# Redesigning a Minibinder for TsaE

The target is the bacterial tRNA threonylcarbamoyladenosine biosynthesis protein TsaE.

Target sequence: MRKEEFISHNQAQTEDIGARLAQALTGGEVLALYGGLGAGKTAFTRGLARGLGIARPVTSPTFTLLHQYKGHLALNHFDVYRLSSVEEAEDIGIDEIMQADGVTVIEWPERVEELLDDKTIVVKIEGSGDEPRVLTVLWP

Starting binder, our first baseline: EEEDEIVFRLFRFRPLSDDKRRLIFLISDDEDADETSIMLFNFEREGDRFFARFVDDDGDRYVVEIISVEGDRARVTQHKEQ

A model of the two together, with the target as the first chain:
């Protein structure tokens, strides 16, 4: 396990960190994004998408649990905050998508931790409000 | 009394109990299908009808009712409360 730490002072810097990490991805990876509400998980995912060459903006629409973006490597963006059980996650096909060739990013992975394994890339985003963010990446 | 009738593509229908239904919808932005979205709604029985309620990011409350499910299509009504 290899650990990297980054400090981000704004959304643009958080996006840049995501774009940098995308350069190490080859397909099939699962990234678990831990962090509280407003920590910057969606900004990180936007940066990751940009680094993967996805031209469309990443959004976090209300009520969408999965948003799939086509690209050289597909990006599967899960926001499972509203899920009440792992059964609901299985009903939307999360485990099958995690095993496919695209890159999968899961916001609020606490809801589905039993589906994660030791190959999961862990990204922790700490900080709130006007504070800088500390991003910790744990590589398998 | 404004109601919008919507037809969604149905990915999965789960009759969880006599009083609860879970519907999972597939939504695409356009015909090219460069983007695909999935929504999951848990409907609850109120009398002989099934409703799901939710609140959007602006705080607006919505009610969705199942009208019919036929094959891979679900017809629903959606309206904003108050």
């Amino acid at each position: 396990m290899r650990k990297e730490e980054f400090i981000s002072h704004n959304q643009a810097q958080t996006e840049d960190i995501g774009a940098r990490l995308a350069q190490a991805l080859t397909g099939g990876e699962v990234l678990a994004l831990y962090g509280g509400l407003g920590a910057g998980k969606t900004a990180f995912t936007r940066g990751l998408a940009r680094g993967l060459g996805i031209a469309r903006p990443v959004t976090s629409p209300t009520f969408t649990l999965l948003h799939q973006y086509k690209g050289h490597l597909a990006l599967n963006h899960f926001d499972v905050y509203r899920l009440s059980s792992v059964e609901e996650a299985e009903d939307i096909g999360i485990d099958e998508i995690m095993q496919a060739d695209g890159v999968t990013v899961i916001e609020w992975p606490e809801r589905v931790e039993e589906l994660l394994d030791d190959k999961t890339i862990v990204v922790k985003i700490e900080g709130s409000g006007d504070e800088p963010r500390v991003l910790t990446v744990l590589w398998p | 009394e404004e109601e919008d009738e919507i037809v969604f593509r149905l990915f999965r229908f789960r009759p969880l109990s006599d009083d609860k239904r879970r519907l999972i919808f597939l939504i695409s932005d356009d015909e090219d299908a460069d983007e695909t979205s999935i929504m999951l709604f848990n409907f609850e029985r109120e009398g002989d009808r099934f409703f799901a309620r939710f609140v959007d990011d602006d705080g607006d409350r919505y009610v969705v009712e199942i009208i019919s499910v036929e094959g891979d299509r679900a017809r629903v009504t959606q309206h904003k409360e108050q």

Every structure and every binding effect I describe here is computed from predicted models; none has been measured.

## Arg14Ser and Arg22Val

We begin on two neighbouring strands of the binder. Against the baseline, Arg14Ser with Arg22Val is predicted to leave a poorer binder, so the starting design remains the baseline. Before the change, Arg14 forms a salt bridge with the target's Asp91, and Arg22 forms them with the target's Glu87, Glu88 and Asp91. The new model is too uncertain to show what replaces them. A likely reason for the loss is charge: neither serine nor valine can pair with those acids. The two mutations come together, so we can't divide the blame.

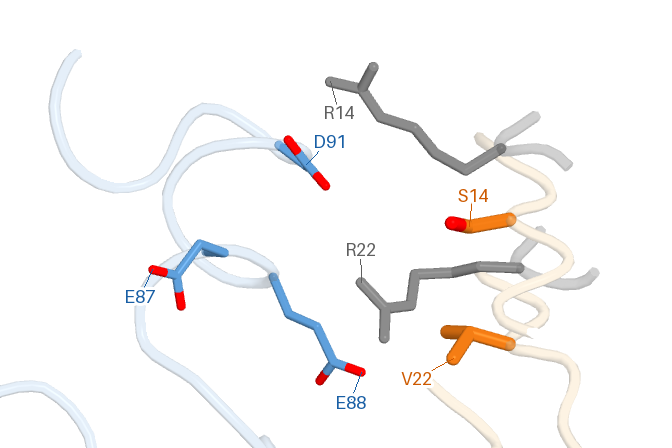
Old side chains in gray and new ones in orange for Arg14Ser and Arg22Val, with target residues Glu87, Glu88 and Asp91 in blue. Here and below, any dashes link polar atoms that lie close in one sampled model; the text counts only contacts that most of the models share.

## Glu35Gly, Ser37Phe and Leu40Phe

This step works along the binder's third strand and the loop before it. In the presence of Glu35Gly, Ser37Phe and Leu40Phe, predicted binding appears severely diminished, and the baseline stands. In the baseline, Glu35 bridges to the target's Arg56 and hydrogen-bonds to His67, Ser37 sits against Thr64, and Leu40 lies against Glu88 and Ile92. No reliable arrangement emerges afterwards. Perhaps two bulky phenylalanines are hard to fit on one strand, but the glycine also removes a charged side chain, and nothing here separates the three.

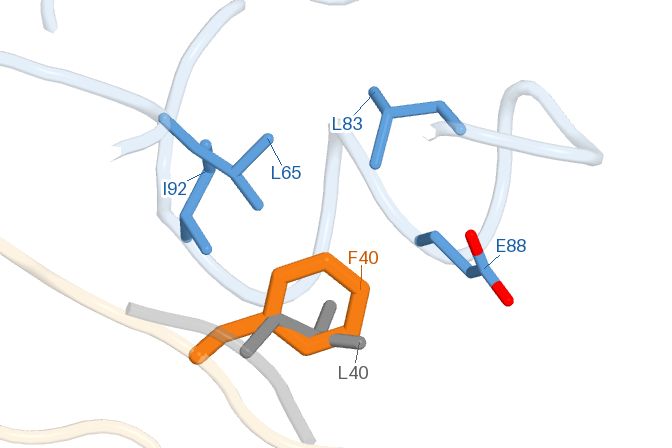
Leu40Phe, shown with target residues Leu65, Leu83, Glu88 and Ile92.

## Ile38Thr and Asp57Glu

We stay on strand 3 and add a mutation in a later loop. Once Ile38Thr and Asp57Glu are in the sequence, affinity is expected to be higher, and both carry forward. Thr38 keeps everything Ile38 had: paired backbone hydrogen bonds with the target's Leu65 and Leu66, and contact with Leu66 and Ile92. Asp57 gives up a hydrogen bond to the target's Thr62, and Glu57 has no steady partner. Elsewhere, the binder's Phe41 now rests on the target's Phe63. That added aromatic contact may help, though the contacts don't tell us which mutation matters.

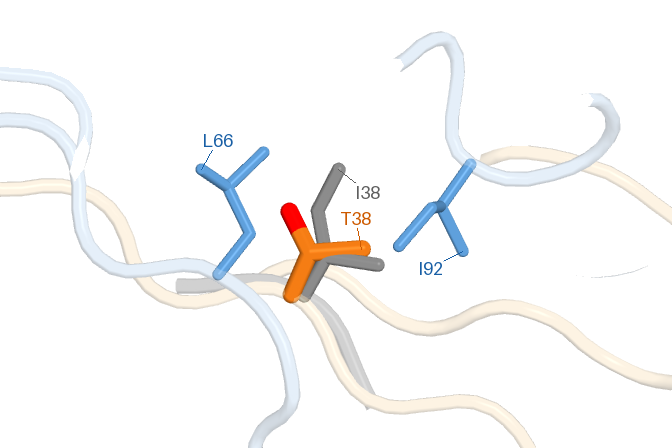
Ile38Thr, shown with target residues Leu66 and Ile92.

## Phe11His, Arg14Glu and Ile24Arg

Back to strands 1 and 2. After Phe11His, Arg14Glu and Ile24Arg, the binder is predicted to show a large loss in affinity relative to the baseline, which is kept. Beforehand, Phe11 makes only slight contact with the target's Asp91, Arg14 holds Asp91 in a salt bridge, and Ile24 covers Asp91 and Ile92. The new pose can't be trusted, so we have no replacement contacts to read. One plausible factor is a charged arginine taking the place of a greasy isoleucine beside Ile92.

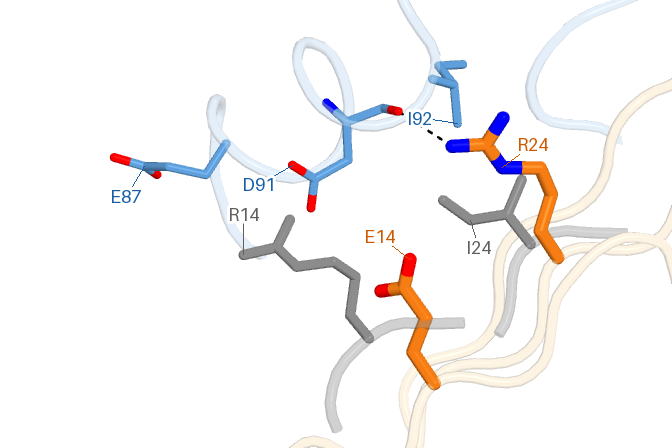
Arg14Glu and Ile24Arg, shown with target residues Glu87, Asp91 and Ile92.

## Phe41Tyr and Phe54Arg

Next come two phenylalanines, on strands 3 and 4, that both touch the target's Phe63. Phe41Tyr with Phe54Arg seems to leave predicted affinity intact; neither is carried forward. Tyr41 and Arg54 both still lie against Phe63. Nearby, the binder's Asp34 gains contact with the target's Lys70, while Ala33 loses a backbone hydrogen bond to it. Tyrosine keeps the aromatic ring, and arginine's long chain can also cover a ring, which may be why little changes.

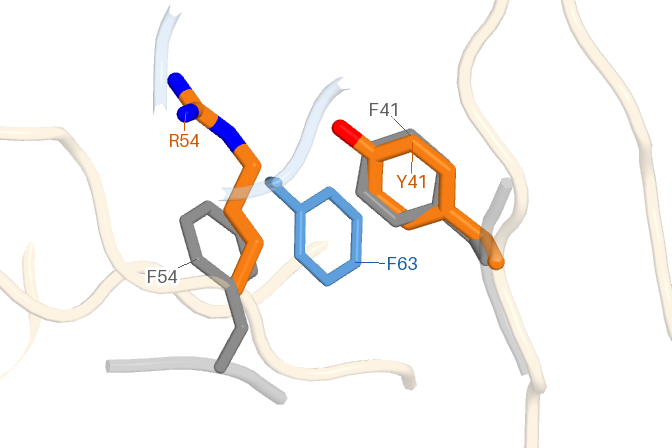
Phe41Tyr and Phe54Arg beside target residue Phe63, with the old binder laid onto the new pose.

## Arg22Gln and Gln78Leu

Arg22 returns, this time with a mutation on strand 6. With Arg22Gln and Gln78Leu, the predicted affinity of the binder for the target falls, and the baseline holds. Arg22's salt bridges with the target's Glu87, Glu88 and Asp91 shrink to a single hydrogen bond with Asp91. Meanwhile Leu78 gains contact with Phe63, and the unchanged Phe54 and Glu57 also pick up target contacts. Those gains don't appear to compensate, probably because neutral glutamine can't replace arginine's charge.

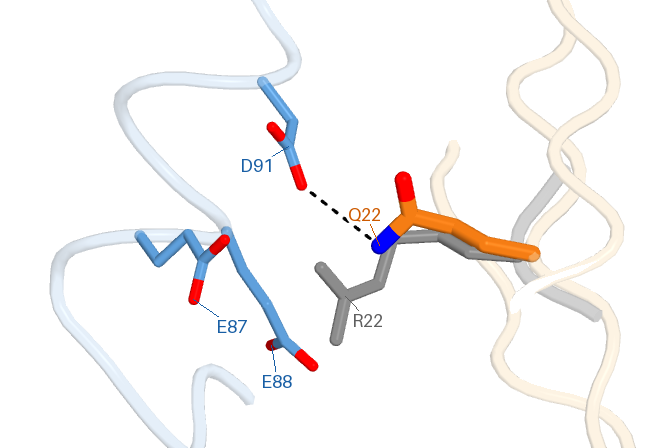
Arg22Gln, shown with target residues Glu87, Glu88 and Asp91.

## Phe8Met, Leu26Met and Met39Ala

Three mutations now, on strands 1, 2 and 3. Against the baseline, Phe8Met, Leu26Met and Met39Ala are together predicted to leave a better binder, and all three carry forward. Met8 grazes the target's Phe63, where Phe8 had no steady contact. Residue 26 has no target contact before or after. Ala39, though smaller, still meets Phe63 and Thr64, and the binder's Ile6 and Ile27 now reach Phe63 too. Perhaps the smaller alanine leaves room for these neighbours, but the trio is untested apart.

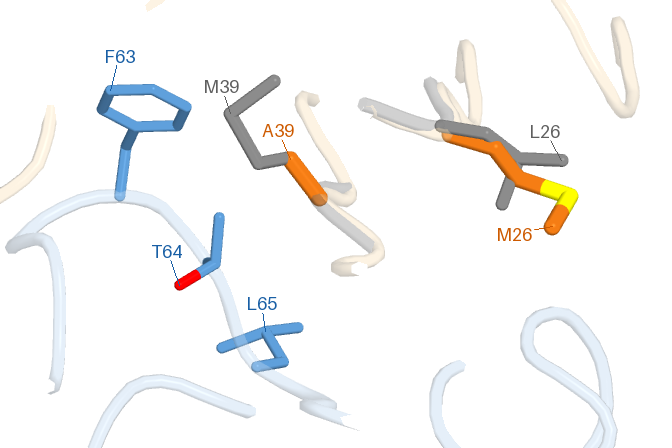
Leu26Met and Met39Ala, shown with target residues Phe63, Thr64 and Leu65.

## Ala39Phe and Asn42Ser

Position 39 comes up again, along with Asn42 further down the same strand. In the presence of Ala39Phe and Asn42Ser, predicted binding appears greatly diminished, so neither is kept. Ala39 had been sitting on the target's Phe63 and Thr64, and Asn42 had been hydrogen-bonded to Glu88. The new model gives no dependable view of either site. Size is a reasonable suspicion, since phenylalanine is far bulkier than alanine, but the loss of Asn42 may contribute.

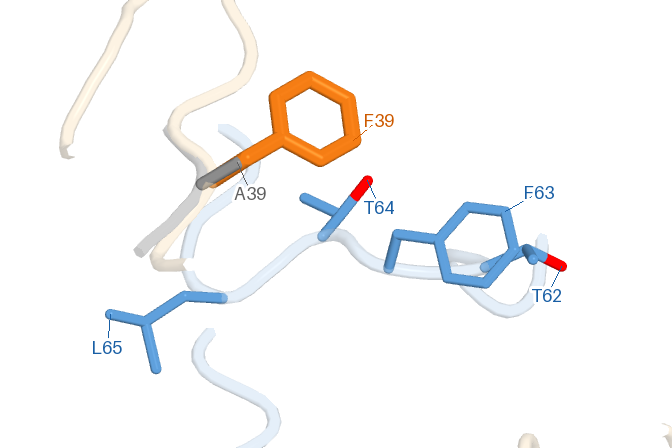
Ala39Phe, shown with target residues Thr62, Phe63, Thr64 and Leu65.

## Asp34Asn and Leu40Val

Here we change a loop residue and revisit Leu40. Once Asp34Asn and Leu40Val are in the sequence, affinity is expected to be lower, and the baseline is unchanged. Asn34 keeps the paired backbone hydrogen bonds with the target's Lys70. Val40 keeps its backbone hydrogen bond to Arg82 and its contact with Glu88, but trades Ile92 for Leu65. Ile6 also loses Phe63, and Arg22 loses its salt bridge with Glu88. Valine's shorter side chain may explain the lost reach to Ile92.

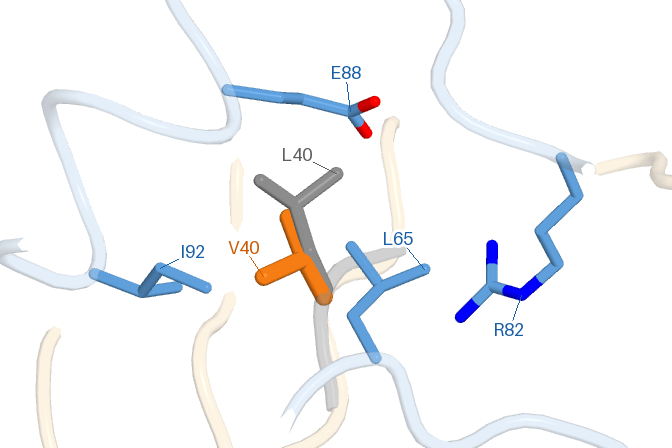
Leu40Val, shown with target residues Leu65, Arg82, Glu88 and Ile92.

## Phe11Leu and Glu35Asn

We return to position 11 on strand 1 and position 35 in the loop. After Phe11Leu and Glu35Asn, the binder is predicted to show a gain in affinity over the baseline, and both carry forward. Residue 11 has no steady target contact in either version. Asn35 keeps Tyr69 and adds a side-chain hydrogen bond to the backbone of the target's Lys70. Next door, Asp34 exchanges its backbone pairing with Lys70 for a salt bridge, while Thr38 drops Ile92. The new polar contacts around Lys70 are the likeliest help.

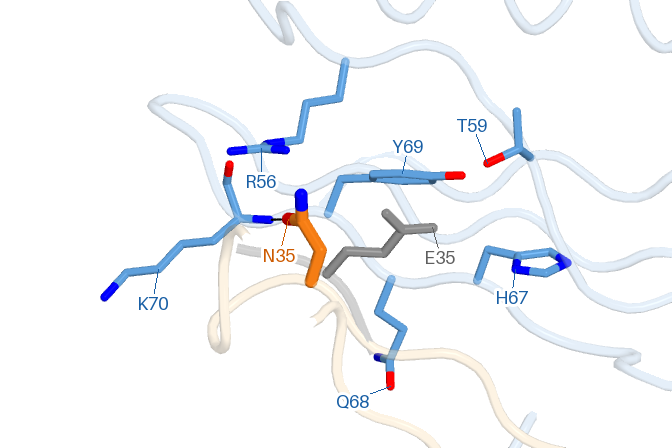
Glu35Asn, shown with target residues Arg56, Thr59, His67, Gln68, Tyr69 and Lys70.

## Ile6Tyr, Asp34Glu and Asp58Arg

This step spans strand 1 and two loops. Ile6Tyr, Asp34Glu and Asp58Arg together seem to enhance predicted affinity, and all three join the baseline. Tyr6 keeps the target's Phe63 and adds Pro61. Glu34 preserves the contact and salt bridge with Lys70. Arg58 finds Leu37, where Asp58 touched nothing steadily. Ser37 also gains a hydrogen bond to Ser60, although the binder's Tyr62 loses the target's Thr62. Tyrosine's larger aromatic surface may account for part of the gain.

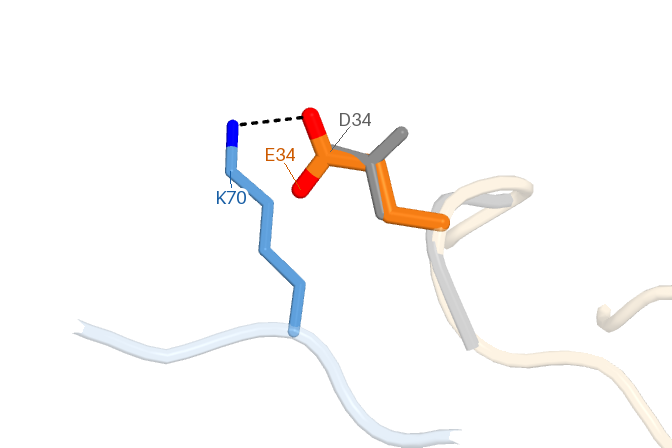
Asp34Glu, shown with target residue Lys70.

## Met8Lys and Phe41Ser

Two residues that touch the target's Phe63 change at once. With Met8Lys and Phe41Ser, the predicted affinity of the binder for the target falls sharply, and neither is kept. Both positions lose Phe63. Tyr6 also lets go of Pro61 and Phe63, and Arg22 loses its salt bridge with Glu87; a new backbone pairing between Glu34 and Lys70 is the one gain. Swapping two greasy side chains for polar ones probably undermines this greasy patch.

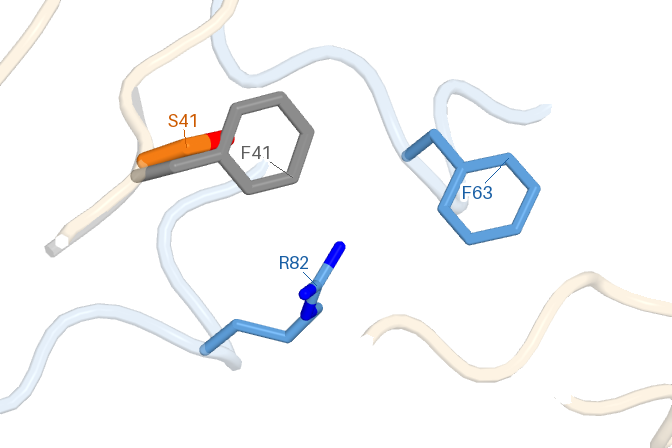
Phe41Ser, shown with target residues Phe63 and Arg82.

## Ile24Val, Asp29His and Asp32Gly

Now strand 2 and the loop that follows it. Against the baseline, Ile24Val, Asp29His and Asp32Gly are predicted to leave an essentially unchanged binder, so they are set aside. Val24 still covers the target's Asp91 and Ile92. His29 gains contact with Val58 and a hydrogen bond to Ser60, while residue 32 has no steady contact either way. Asn35, however, loses its hydrogen bond to Lys70's backbone. Valine is greasy like isoleucine, which fits the small effect.

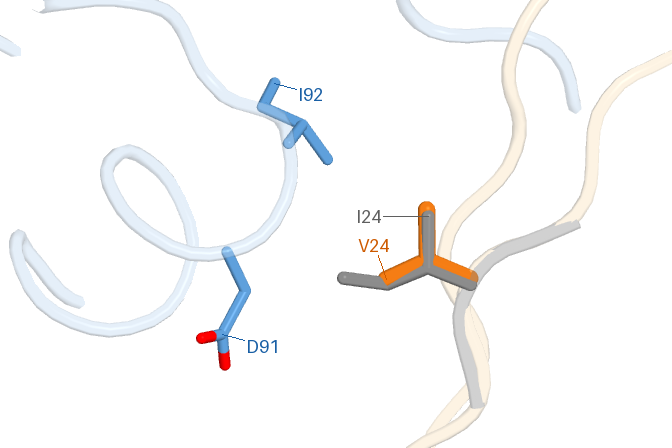
Ile24Val, shown with target residues Asp91 and Ile92.

## Val55Glu, Tyr62Trp and Gln78Ser

We move to strands 4, 5 and 6. In the presence of Val55Glu, Tyr62Trp and Gln78Ser, predicted binding appears unaffected, and the baseline stays. Residue 55 grazes the target's Tyr81 and Arg82 in both versions, residue 62 grazes Thr62, and residue 78 keeps Phe63. With such light contacts at 55 and 62, there may be little to win or lose.

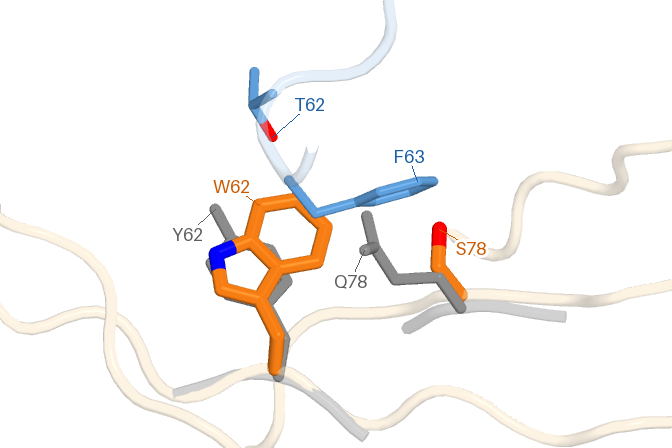
Tyr62Trp and Gln78Ser, shown with target residues Thr62 and Phe63.

## Arg12Lys and Asp29His

Asp29His reappears, paired with a strand 1 mutation. Once Arg12Lys and Asp29His are in the sequence, affinity is expected to be about the same; neither carries forward. Arg12's hydrogen bond to the backbone of the target's Asp91 becomes a salt bridge from Lys12 to Asp91. His29 again gains Val58 and Ser60, and Asn35 again loses its hydrogen bond to Lys70. Lysine keeps the positive charge, a plausible reason for the tie.

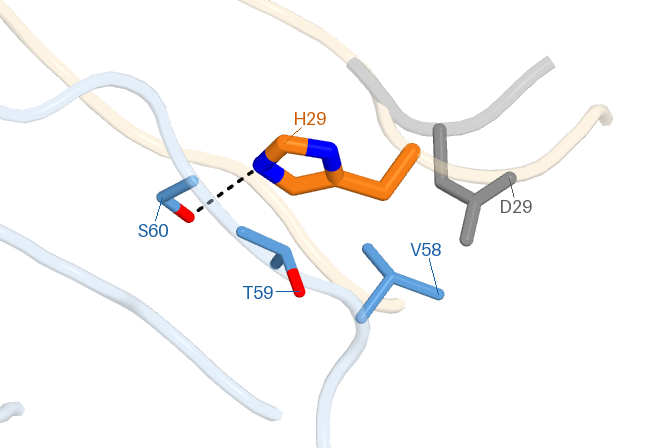
Asp29His, shown with target residues Val58, Thr59 and Ser60.

## Asp29His and Glu31Pro

The same histidine now comes with a proline two residues along. After Asp29His and Glu31Pro, the binder is predicted to show near parity in affinity with the baseline, which we keep. His29 makes its familiar contacts with the target's Val58 and Ser60, and residue 31 touches nothing steadily before or after. Arg22 loses Glu87 and Asn35 loses Lys70's backbone, while Glu34 gains a backbone pairing with Lys70. Gains and losses may simply offset each other.

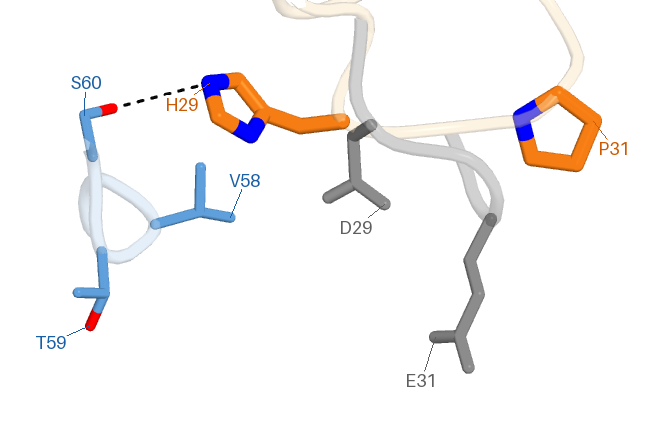
Asp29His and Glu31Pro, shown with target residues Val58, Thr59 and Ser60.

## Arg14Glu, Ile27Met and Asp29His

Here Arg14Glu gets a second hearing. Arg14Glu, Ile27Met and Asp29His together seem to leave predicted affinity roughly intact, and none is adopted. This is surprising: Arg14's salt bridges with the target's Glu87 and Asp91 give way to a glutamate close to Asp91, like charge near like. Met27 keeps Pro61 but loses Phe63, and His29 only grazes its neighbours. The binder's Phe54 and Tyr62 do gain Thr62, but the contacts don't really explain the tie.

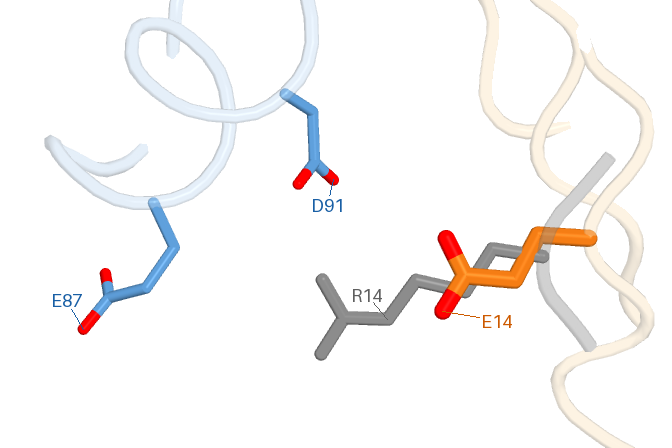
Arg14Glu, shown with target residues Glu87 and Asp91.

## Tyr6Asp, Thr38Ile and Arg58Pro

All three positions here have changed before. With Tyr6Asp, Thr38Ile and Arg58Pro, the predicted affinity of the binder for the target falls steeply, and the baseline is retained. Asp6 loses the target's Pro61 and Phe63, and Pro58 loses Leu37. Ile38 keeps its backbone pairing and even regains Ile92. Ser37 loses its hydrogen bond to Ser60. The likeliest culprit is a small, charged aspartate where an aromatic ring had been, though the other two mutations may share in it.

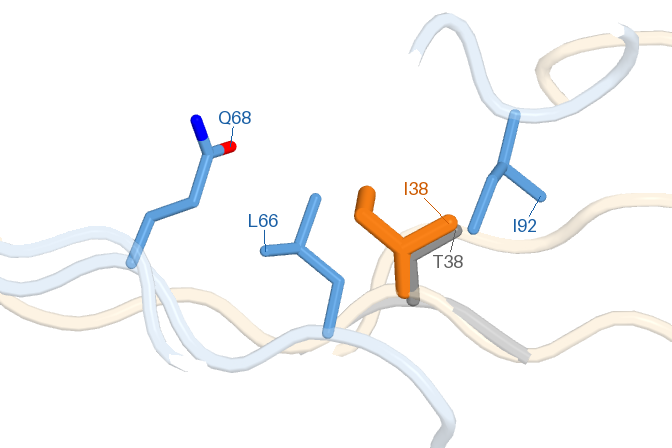
Thr38Ile, shown with target residues Leu66, Gln68 and Ile92.

## The best design

The best design is the baseline set by Ile6Tyr, Asp34Glu and Asp58Arg, together with the mutations carried forward before them. It is predicted to bind far better than the starting binder.

Final binder sequence: EEEDEYVMRLLRFRPLSDDKRRLIFMISDDEDAENTSTALFNFEREGDRFFARFVDERGDRYVVEIISVEGDRARVTQHKEQ

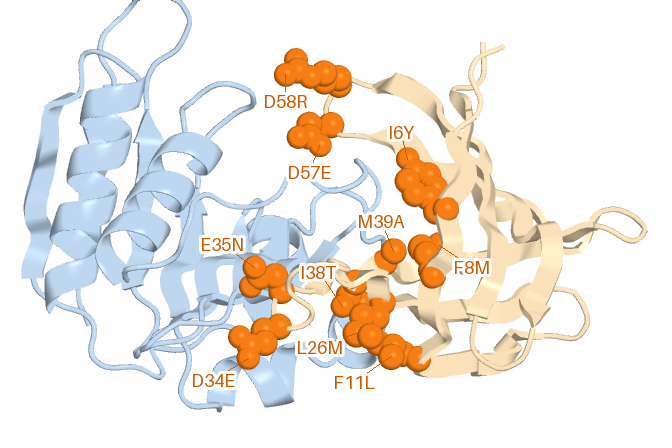
The whole final complex, with the target in pale blue, the binder in pale orange, and side chains that differ from the start as orange spheres.

## What this target wants from a binder

The predictions favor three zones of contact. The first is a greasy patch around the target's Pro61 and Phe63, met by binder positions 6, 8, 27, 39, 41 and 54. Tyrosine suits position 6, methionine position 8, and an aromatic residue position 41. Aspartate at 6, lysine at 8 and serine at 41 appear only in steps with large predicted losses. Position 39 seems to prefer something small: alanine arrives with a gain, phenylalanine with a steep loss.

The second zone is the acidic helix carrying Glu87, Glu88 and Asp91, with Ile92 beside it. Arginine at 22 looks valuable, since both replacements come with losses, though never alone. Position 14 is less clear, because glutamate is tolerated in one combination. Position 12 accepts lysine. Position 24 wants a greasy side chain, valine or isoleucine, and position 40 favors leucine over valine or phenylalanine.

The third is the strand edge from Leu65 to Lys70. Here the predictions favor backbone pairing by strand 3, threonine at 38, an acid at 34 and asparagine at 35.

What to avoid, then, is polar or charged residues against Phe63, extra bulk on strand 3, and loss of positive charge at 22. Asp29His adds contacts but never a predicted gain, a reminder that more contacts need not mean better binding. Since most mutations travel in groups, treat each of these preferences as a lead to test singly.